# Design review: a minibinder for a Mucilaginibacter dehydratase

A glutamate on a helix, flanked by largely nonpolar surface, is the landmark of this site on 3-hydroxyacyl-ACP dehydratase from Mucilaginibacter. The binder is a 94-residue miniprotein. Every structure and outcome here comes from prediction, and no binding has been measured.

Target sequence: MKYPEILLFIPQKQPFVMVDELLNADGPDTQTVFTVSAENVFIVNGRFTEGGLMENMAQTAAAGLGYHNSIKNGAISKGFIGSVKNFEVFDLPRIAEKLITDVRIVEKVLNATIISGVVRSNGNLVAQCEMNVYIDQ

Starting binder: MYTRRFDSDDLNILFQIIQLLHKLLSNGSGDPEENKKIIKAIVKLLRKYHKRKKKNNSFFEAIIKTLRLLVEDFEDDDDVEEFSAAILEDFDDD

Predicted starting complex, target first:
């Protein structure tokens, strides 16, 4: 009904999955939701740490690219992260917080897509970065 | 307020650790020798990062926590045990 299962479009598997669901991928932007679980591998002292936030944005970008490429080509595709830049963290979310992550295509260069990502919790900025994403052939 | 910015060298180390951790955790009960090599690679990168920073940070602690849970499945590996112990003792609370 909404979007297909997000795991179809990323290479990560549990317990390393840091996104729950695609909320919006109709346009060039992708949005996901993720609820911080107490059992998550990146929890320290009740907080979701920087590695998890990086993966949350990376997996959102990969999912968006994989979904869009799948629509374009008619076959399931997975997005992959090549690099991350300008990674900043402003807050470490608590267990049970819901993270809304937005990624936007900034530019396409050769076979790679440059994407900016932003993570928010309750409307407050939590983290941001820029990423290089591509489809592995 | 909490604000953490990663310079390009730190971010490169962080990204490599995350990729290796993903590979390790996704293997499940895969080849023990391959998993051991991945653990050693992660420990080497953690030592490189620790040498640069000297201060505790939550990402560093999360990686160490994850590795400690997995070490019980590995045989005596002096590099992993020594580094894990040194990292915990060297964490500065200044």
């Amino acid at each position: 009904m909404k979007y297909p299962e997000i795991l179809l479009f990323i290479p990560q598997k549990q317990p390393f999955v840091m996104v729950d669901e695609l909320l919006n991928a109709d346009g060039p932007d992708t949005q996901t939701v993720f609820t911080v679980s107490a059992e998550n591998v990146f929890i320290v002292n009740g907080r979701f740490t920087e590695g998890g936030l990086m993966e949350n944005m990376a997996q959102t970008a990969a999912a968006g690219l994989g979904y869009h490429n799948s629509i374009k080509n008619g076959a399931i595709s997975k997005g992959f992260i090549g690099s991350v830049k300008n990674f900043e963290v402003f807050d470490l979310p608590r267990i049970a917080e819901k993270l809304i992550t937005d990624v936007r295509i900034v530019e396409k260069v050769l076979n790679a897509t440059i994407i900016s990502g932003v993570v928010r919790s309750n409307g407050n900025l939590v983290a941001q970065c820029e990423m290089n994403v591509y489809i592995d052939q | 307020m909490y604000t953490r910015r990663f310079d390009s060298d730190d971010l490169n180390i962080l990204f490599q650790i995350i990729q290796l951790l993903h590979k390790l955790l996704s293997n499940g009960s895969g080849d023990p020798e391959e998993n051991k090599k991945i653990i050693k690679a992660i420990v080497k990168l953690l030592r490189k990062y620790h040498k640069r920073k000297k201060k505790n940070n939550s990402f560093f602690e999360a990686i160490i926590k994850t590795l400690r849970l997995l070490v019980e499945d590995f045989e005596d590996d002096d590099d992993v045990e020594e580094f894990s112990a040194a990292i915990l003792e060297d964490f500065d609370d200044d």

The binder's N-terminal loop runs along target residues Phe87 to Phe90 and reaches the landmark, Glu50. Binder helix 1 crosses from target Val84 past Met54 to Phe16, while helix 3 covers target Val41 to Val44 and also meets Glu50. Each step applies swaps in the binder to the baseline, the best design so far.

## 1. Helix 1 and position 62

Leu11Tyr + Ile18Phe + Leu25His + Ala62Val comes out behind in the prediction. Binder Tyr11 gains target Met54 but loses Lys85 and Phe87, and binder Phe18 gives up target Phe16 and Met54. Binder His25 adds a hydrogen bond to the target's Gln14 backbone, while Val62 stays on target Phe42. The backbone bond from binder Phe6 to target Phe87 disappears, so the bulkier side chains may be displacing the binder.

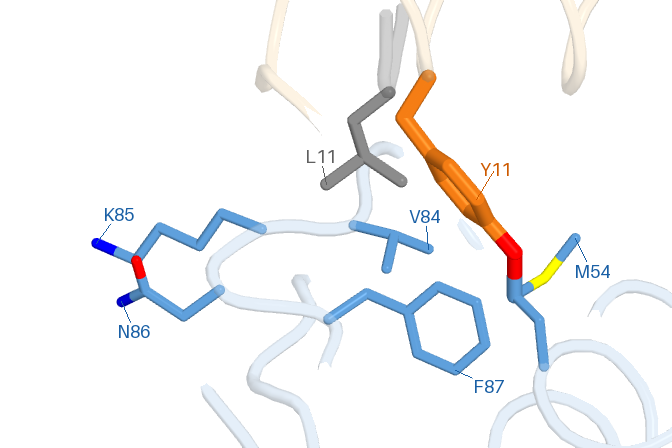
Leu11Tyr beside target Met54, Val84 and Phe87, with the old side chain gray, the new one orange and target residues blue. The close-ups each come from a single predicted structure, whose polar contacts are dashed; a bond that most other predictions lack is treated as absent in the text.

## 2. Position 25

Leu25Asn gives a better predicted binder and becomes the baseline. Leucine at this helix 1 position rests on target Pro15 and Phe16. Asparagine keeps Phe16 and hydrogen-bonds to the target's Gln14 backbone, while binder Leu70 picks up Pro15 and Phe16. A short amide seems to suit this mix of ring and backbone, though the same bond from histidine does not rescue step 1.

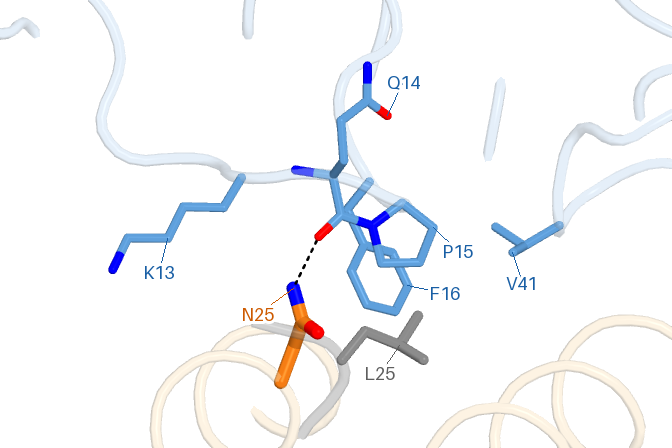
Leu25Asn with target Gln14, Pro15 and Phe16.

## 3. Positions 2, 18, 59 and 70

With Tyr2Leu + Ile18Val + Phe59His + Leu70Ala, predicted affinity falls sharply. The binder has no reliable placement, so only the old contacts are known. Its Tyr2 bonds to target Glu50 and lies against Val89 to Leu92, Ile18 covers target Phe42 and Met54, Leu70 covers target Phe16, and Phe59 only grazes Glu50. Trimming several packing residues at once plausibly removes too much.

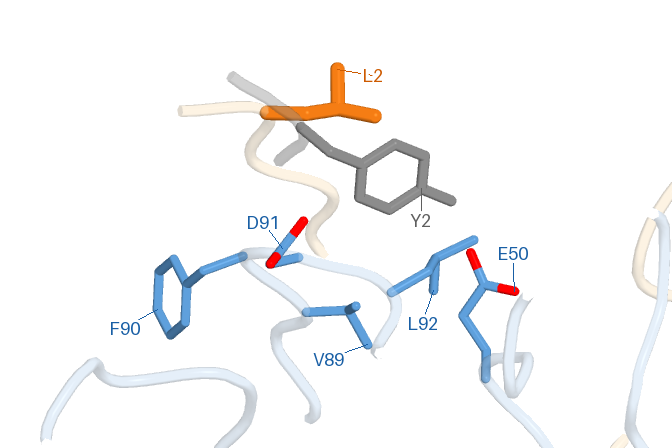
Tyr2Leu with target Glu50, Val89, Phe90 and Leu92.

## 4. Position 15 and helix 3

Phe15Ala + Ser58Lys + Ala62Ser + Thr66Asp is strongly disfavored by the calculation. Again the binder's position is uncertain. In the baseline, its Phe15 covers target Met54, Ile81 and Val84, while Ser58, Ala62 and Thr66 meet target Thr49, Phe42 and Val41 respectively. Removing the ring and adding charge near greasy surface could each be costly.

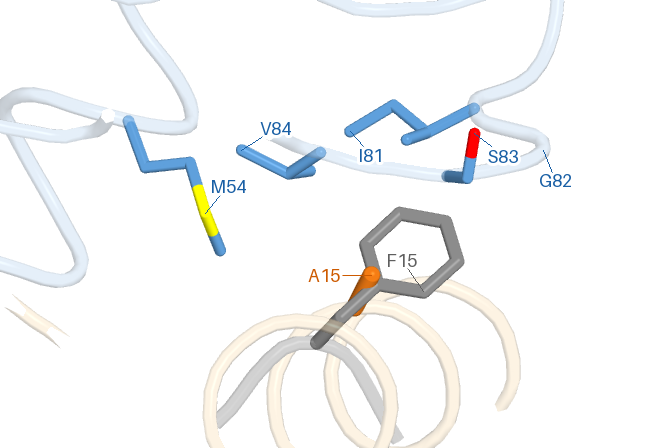
Phe15Ala with target Met54, Ile81 and Val84.

## 5. Positions 2 and 25

The predicted effect of Tyr2Val + Asn25Tyr is strongly negative. Binder Val2 only brushes target Val89 and Phe90, and has no hydroxyl to offer Glu50. Binder Tyr25 lies on target Pro15 but loses Phe16 and the Gln14 backbone bond. Both ends of the interface give up a hydrogen bond, and either could matter.

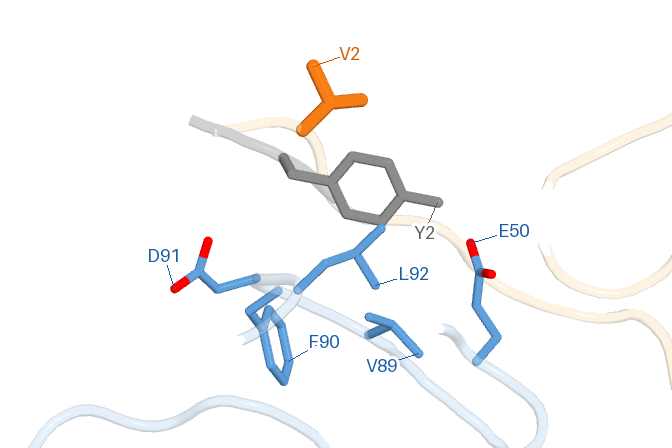
Tyr2Val with target Glu50, Val89 and Phe90.

## 6. Positions 11 and 18

Leu11Phe + Ile18Lys makes a much poorer predicted binder. No dependable complex emerges. In the baseline, binder Leu11 sits against target Val84, Lys85 and Phe87, where a ring may crowd. Binder Lys18 could in principle pair with target Glu55, but would put a charge beside Phe42 and Met54.

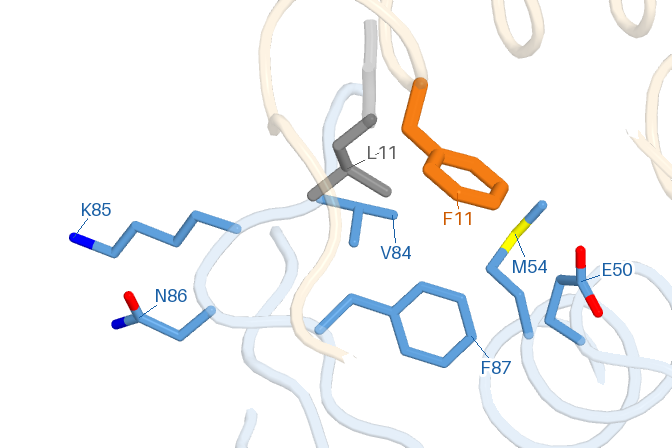
Leu11Phe with target Val84, Lys85 and Phe87.

## 7. Positions 1, 4, 11 and 66

Predicted affinity rises with Met1Ser + Arg4Ile + Leu11Ala + Thr66Ile, and all four are carried forward. Binder Ile4 loses arginine's salt bridge to target Glu50, but keeps the backbone bond to Val89 and now packs against it. Binder Ile66 trades threonine's bond to the target's Val41 backbone for added contact with Phe42, and binder Lys65 takes up that bond. Binder Ala11 only skims the target, and position 1 makes no lasting contact either way. Better nonpolar fit is a reasonable inference, but no swap can be credited alone.

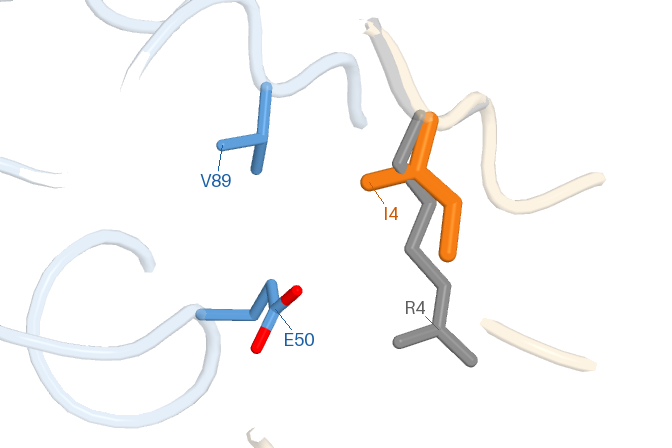
Arg4Ile with target Glu50 and Val89.

## 8. Position 18

Ile18Met leaves predicted affinity about level and is not kept. Both side chains reach target Phe42 and Glu55 from helix 1, with methionine exchanging Gly51 for Phe16. A flexible nonpolar chain of similar size apparently serves as well.

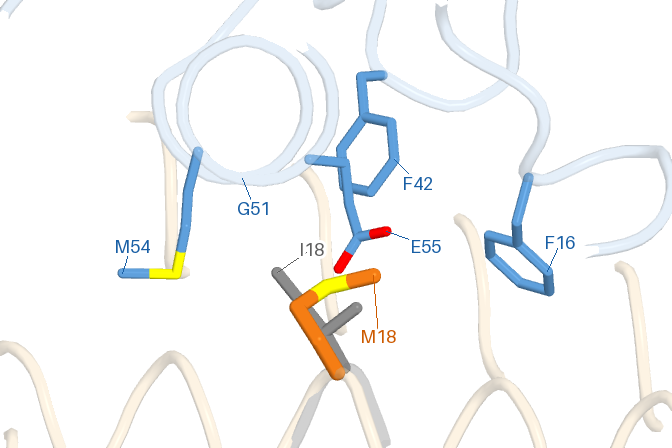
Ile18Met with target Phe16, Phe42, Gly51 and Glu55.

## 9. Positions 14 and 63

Leu14Trp + Ile63Leu comes out far behind in the prediction. Binder Leu14 fits against target Gly51, Met54 and Phe87, whereas tryptophan keeps only Phe87 and shifts to Glu50. Binder position 63 is marginal to target Phe42 in both forms. An oversized ring is the likelier cause, though it is not tested alone.

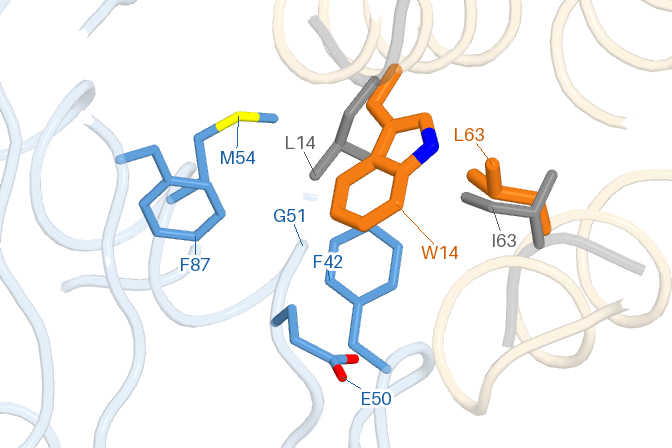
Leu14Trp + Ile63Leu with target Phe42, Gly51, Met54 and Phe87.

## 10. Position 21

Leu21Gln is disfavored by the calculation. Both residues touch target Phe16 from helix 1, so the contacts do not explain the drop. An amide is probably a poorer partner than leucine for this part of the ring.

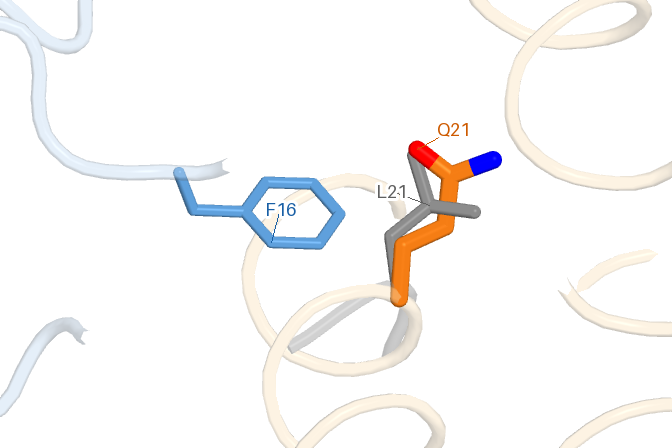
Leu21Gln with target Phe16.

## 11. Position 65

Lys65Gln is roughly neutral in the prediction, so lysine stays. Both donate hydrogen bonds from helix 3 to the target backbone at Val41 and Ile43. This suggests that a donor is enough and the positive charge is optional.

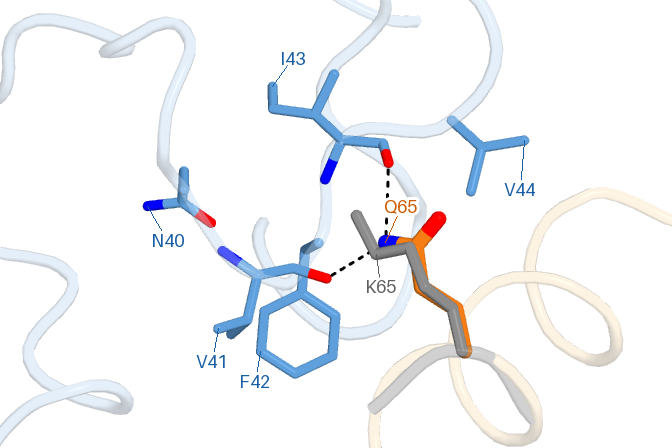
Lys65Gln with target Val41 and Ile43.

## 12. Positions 6 and 22

Phe6Val + His22Met makes little predicted difference and is set aside. Binder Val6 loses target Glu50 but keeps both packing and backbone bonding with Phe87. Binder Met22 still meets target Gln12 and Phe16, without histidine's bond to Glu55. Neither lost contact looks essential.

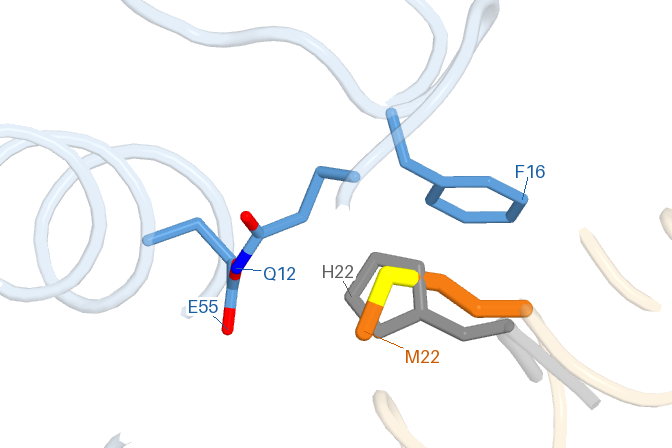
His22Met with target Gln12, Phe16 and Glu55.

## 13. Positions 11 and 25

Ala11Met + Asn25Leu is a poorer predicted binder. Binder Met11 packs more fully on target Val84 and Phe87, but binder Leu14 and Ile18 leave target Gly51. Binder Leu25 regains target Pro15 and gives up the Gln14 backbone bond. That reverses step 2 and may account for the decline by itself.

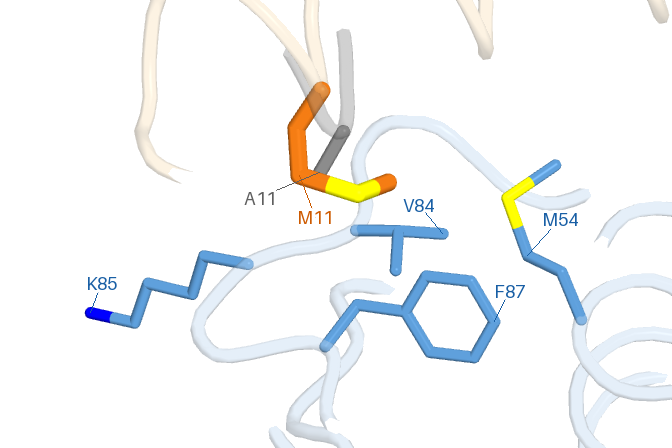
Ala11Met with target Met54, Val84 and Phe87.

## 14. Positions 6, 21, 65 and 66

Predicted affinity falls steeply with Phe6Leu + Leu21Lys + Lys65Glu + Ile66Leu. Binder Leu6 keeps its bond to target Phe87, and binder Lys21 brings a charge to target Phe16. Binder Glu65 and Leu66 both lose steady contact with the target. Glutamate cannot donate to backbone carbonyls as lysine and glutamine do, which probably contributes.

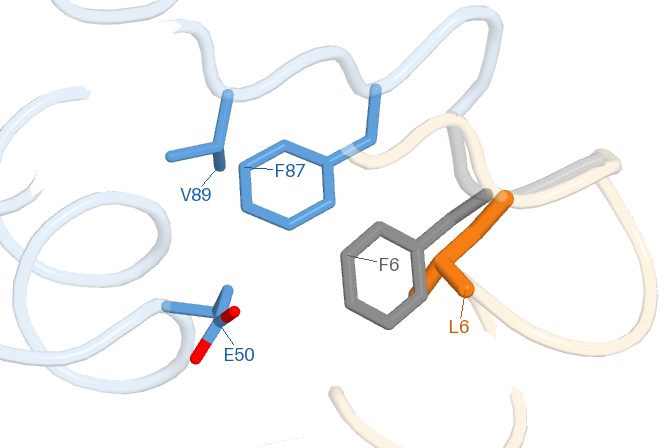
Phe6Leu with target Glu50, Phe87 and Val89.

## 15. Along helix 1

Ala11His + Phe15Val + Leu21Ile + Asn25Val has a large negative predicted effect. The binder cannot be placed with confidence. The swaps shrink its cover over target Met54 and Ile81, alter a partner of Phe16 and remove the amide that bonds to Gln14. Three added beta-branched residues may also weaken the helix.

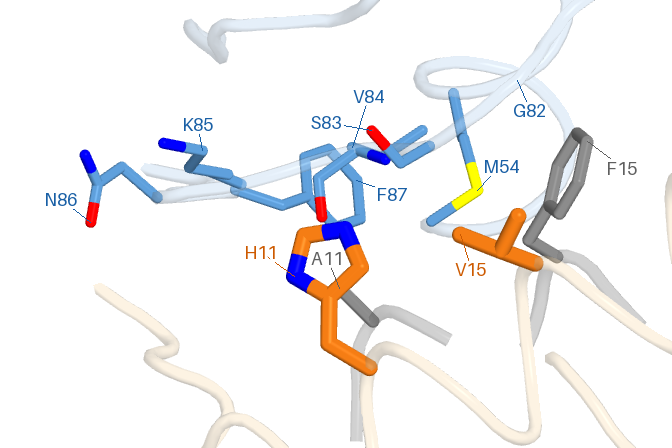
Phe15Val + Ala11His with target Met54, Val84 and Phe87.

## 16. Positions 22 and 59

His22Gln + Phe59Ala comes out ahead in the prediction and becomes the baseline. Binder Gln22 keeps target Phe16 but lets go of Gln12 and Glu55. Where binder Phe59 only grazes target Glu50, Ala59 packs against it and bonds to it through the backbone. A small residue may ease the approach of helix 3, although phenylalanine makes that bond in the starting design and neither swap is isolated.

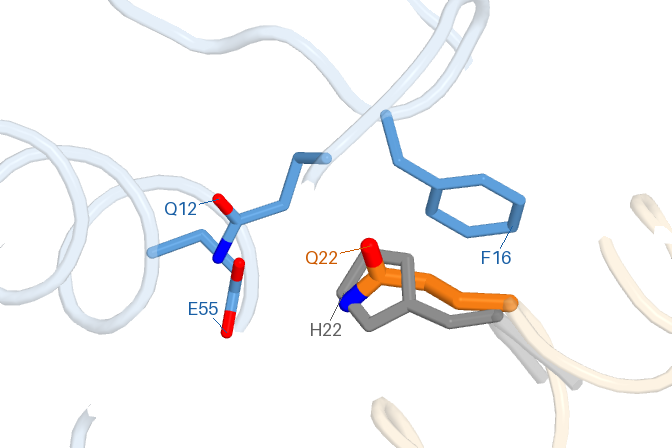
His22Gln with target Gln12, Phe16 and Glu55.

## 17. Position 15

Predicted affinity holds about steady with Phe15Leu, and phenylalanine is retained. Leucine keeps target Met54 and Ile81 and exchanges Val84 for Ser83, while binder Gln19 gains a bond to the Ile81 backbone. The patch seems to accept a sizeable nonpolar group without needing a ring.

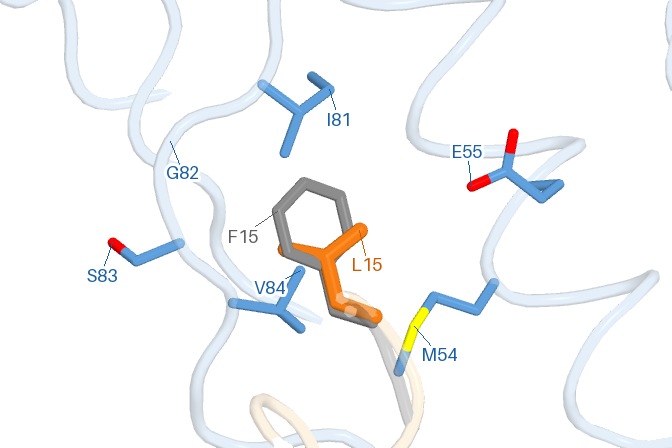
Phe15Leu with target Met54, Ile81, Ser83 and Val84.

## 18. Position 58

Ser58Asp ties with the baseline in the calculation and is not adopted. Binder Ser58 touches target Thr49 and hydrogen-bonds to Glu50, whereas aspartate makes only glancing contacts. The contacts do not explain why losing the bond costs so little.

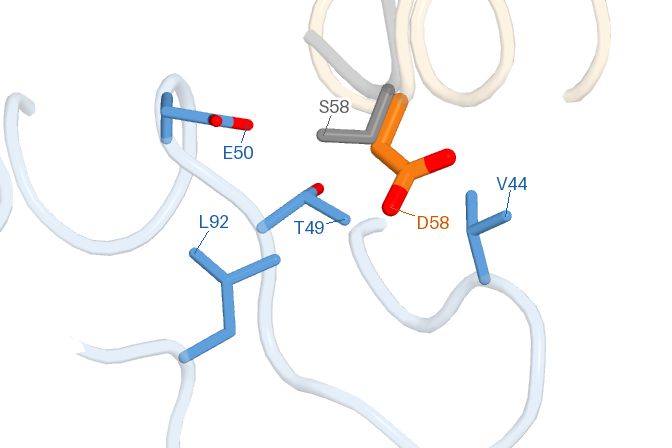
Ser58Asp with target Val44, Thr49, Glu50 and Leu92.

## The resulting design

The best design is the one from step 16, carrying Met1Ser + Arg4Ile + Leu11Ala + His22Gln + Leu25Asn + Phe59Ala + Thr66Ile. It is a far better predicted binder than the start, and its interface is modelled with confidence.

Final binder: SYTIRFDSDDANILFQIIQLLQKLNSNGSGDPEENKKIIKAIVKLLRKYHKRKKKNNSAFEAIIKILRLLVEDFEDDDDVEEFSAAILEDFDDD

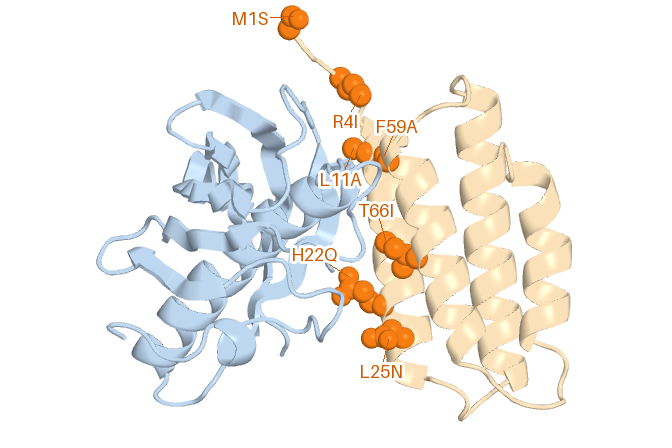
The final complex, with the target pale blue, the binder pale orange and side chains that differ from the start as orange spheres.

## What the predictions favor at this site

The predictions favor a nonpolar center bordered by hydrogen bonds to the target backbone. In the binder's N-terminal loop, positions 4 and 6 pair with target Val89 and Phe87, and Tyr2 reaches Glu50. The Arg4 salt bridge appears dispensable.

On helix 1, the favored residues are leucine at 14, phenylalanine or leucine at 15, and isoleucine or methionine at 18, together covering target Met54, Ile81 and Phe42. Around target Phe16, single swaps show that binder position 21 prefers leucine to glutamine, while 25 prefers asparagine to leucine. On helix 3, a donor at 65, lysine or glutamine, serves the target's Val41 and Ile43 backbone. Binder Ala11, Gln22, Ala59 and Ile66 are supported only in combination.

The predictions argue against a polar residue at binder position 21. Less certainly, because these swaps come in groups, they disfavor rings at 11 or 14, replacing Tyr2, shrinking 15 to alanine or valine, lysine at 18, and acids at 65 or 66.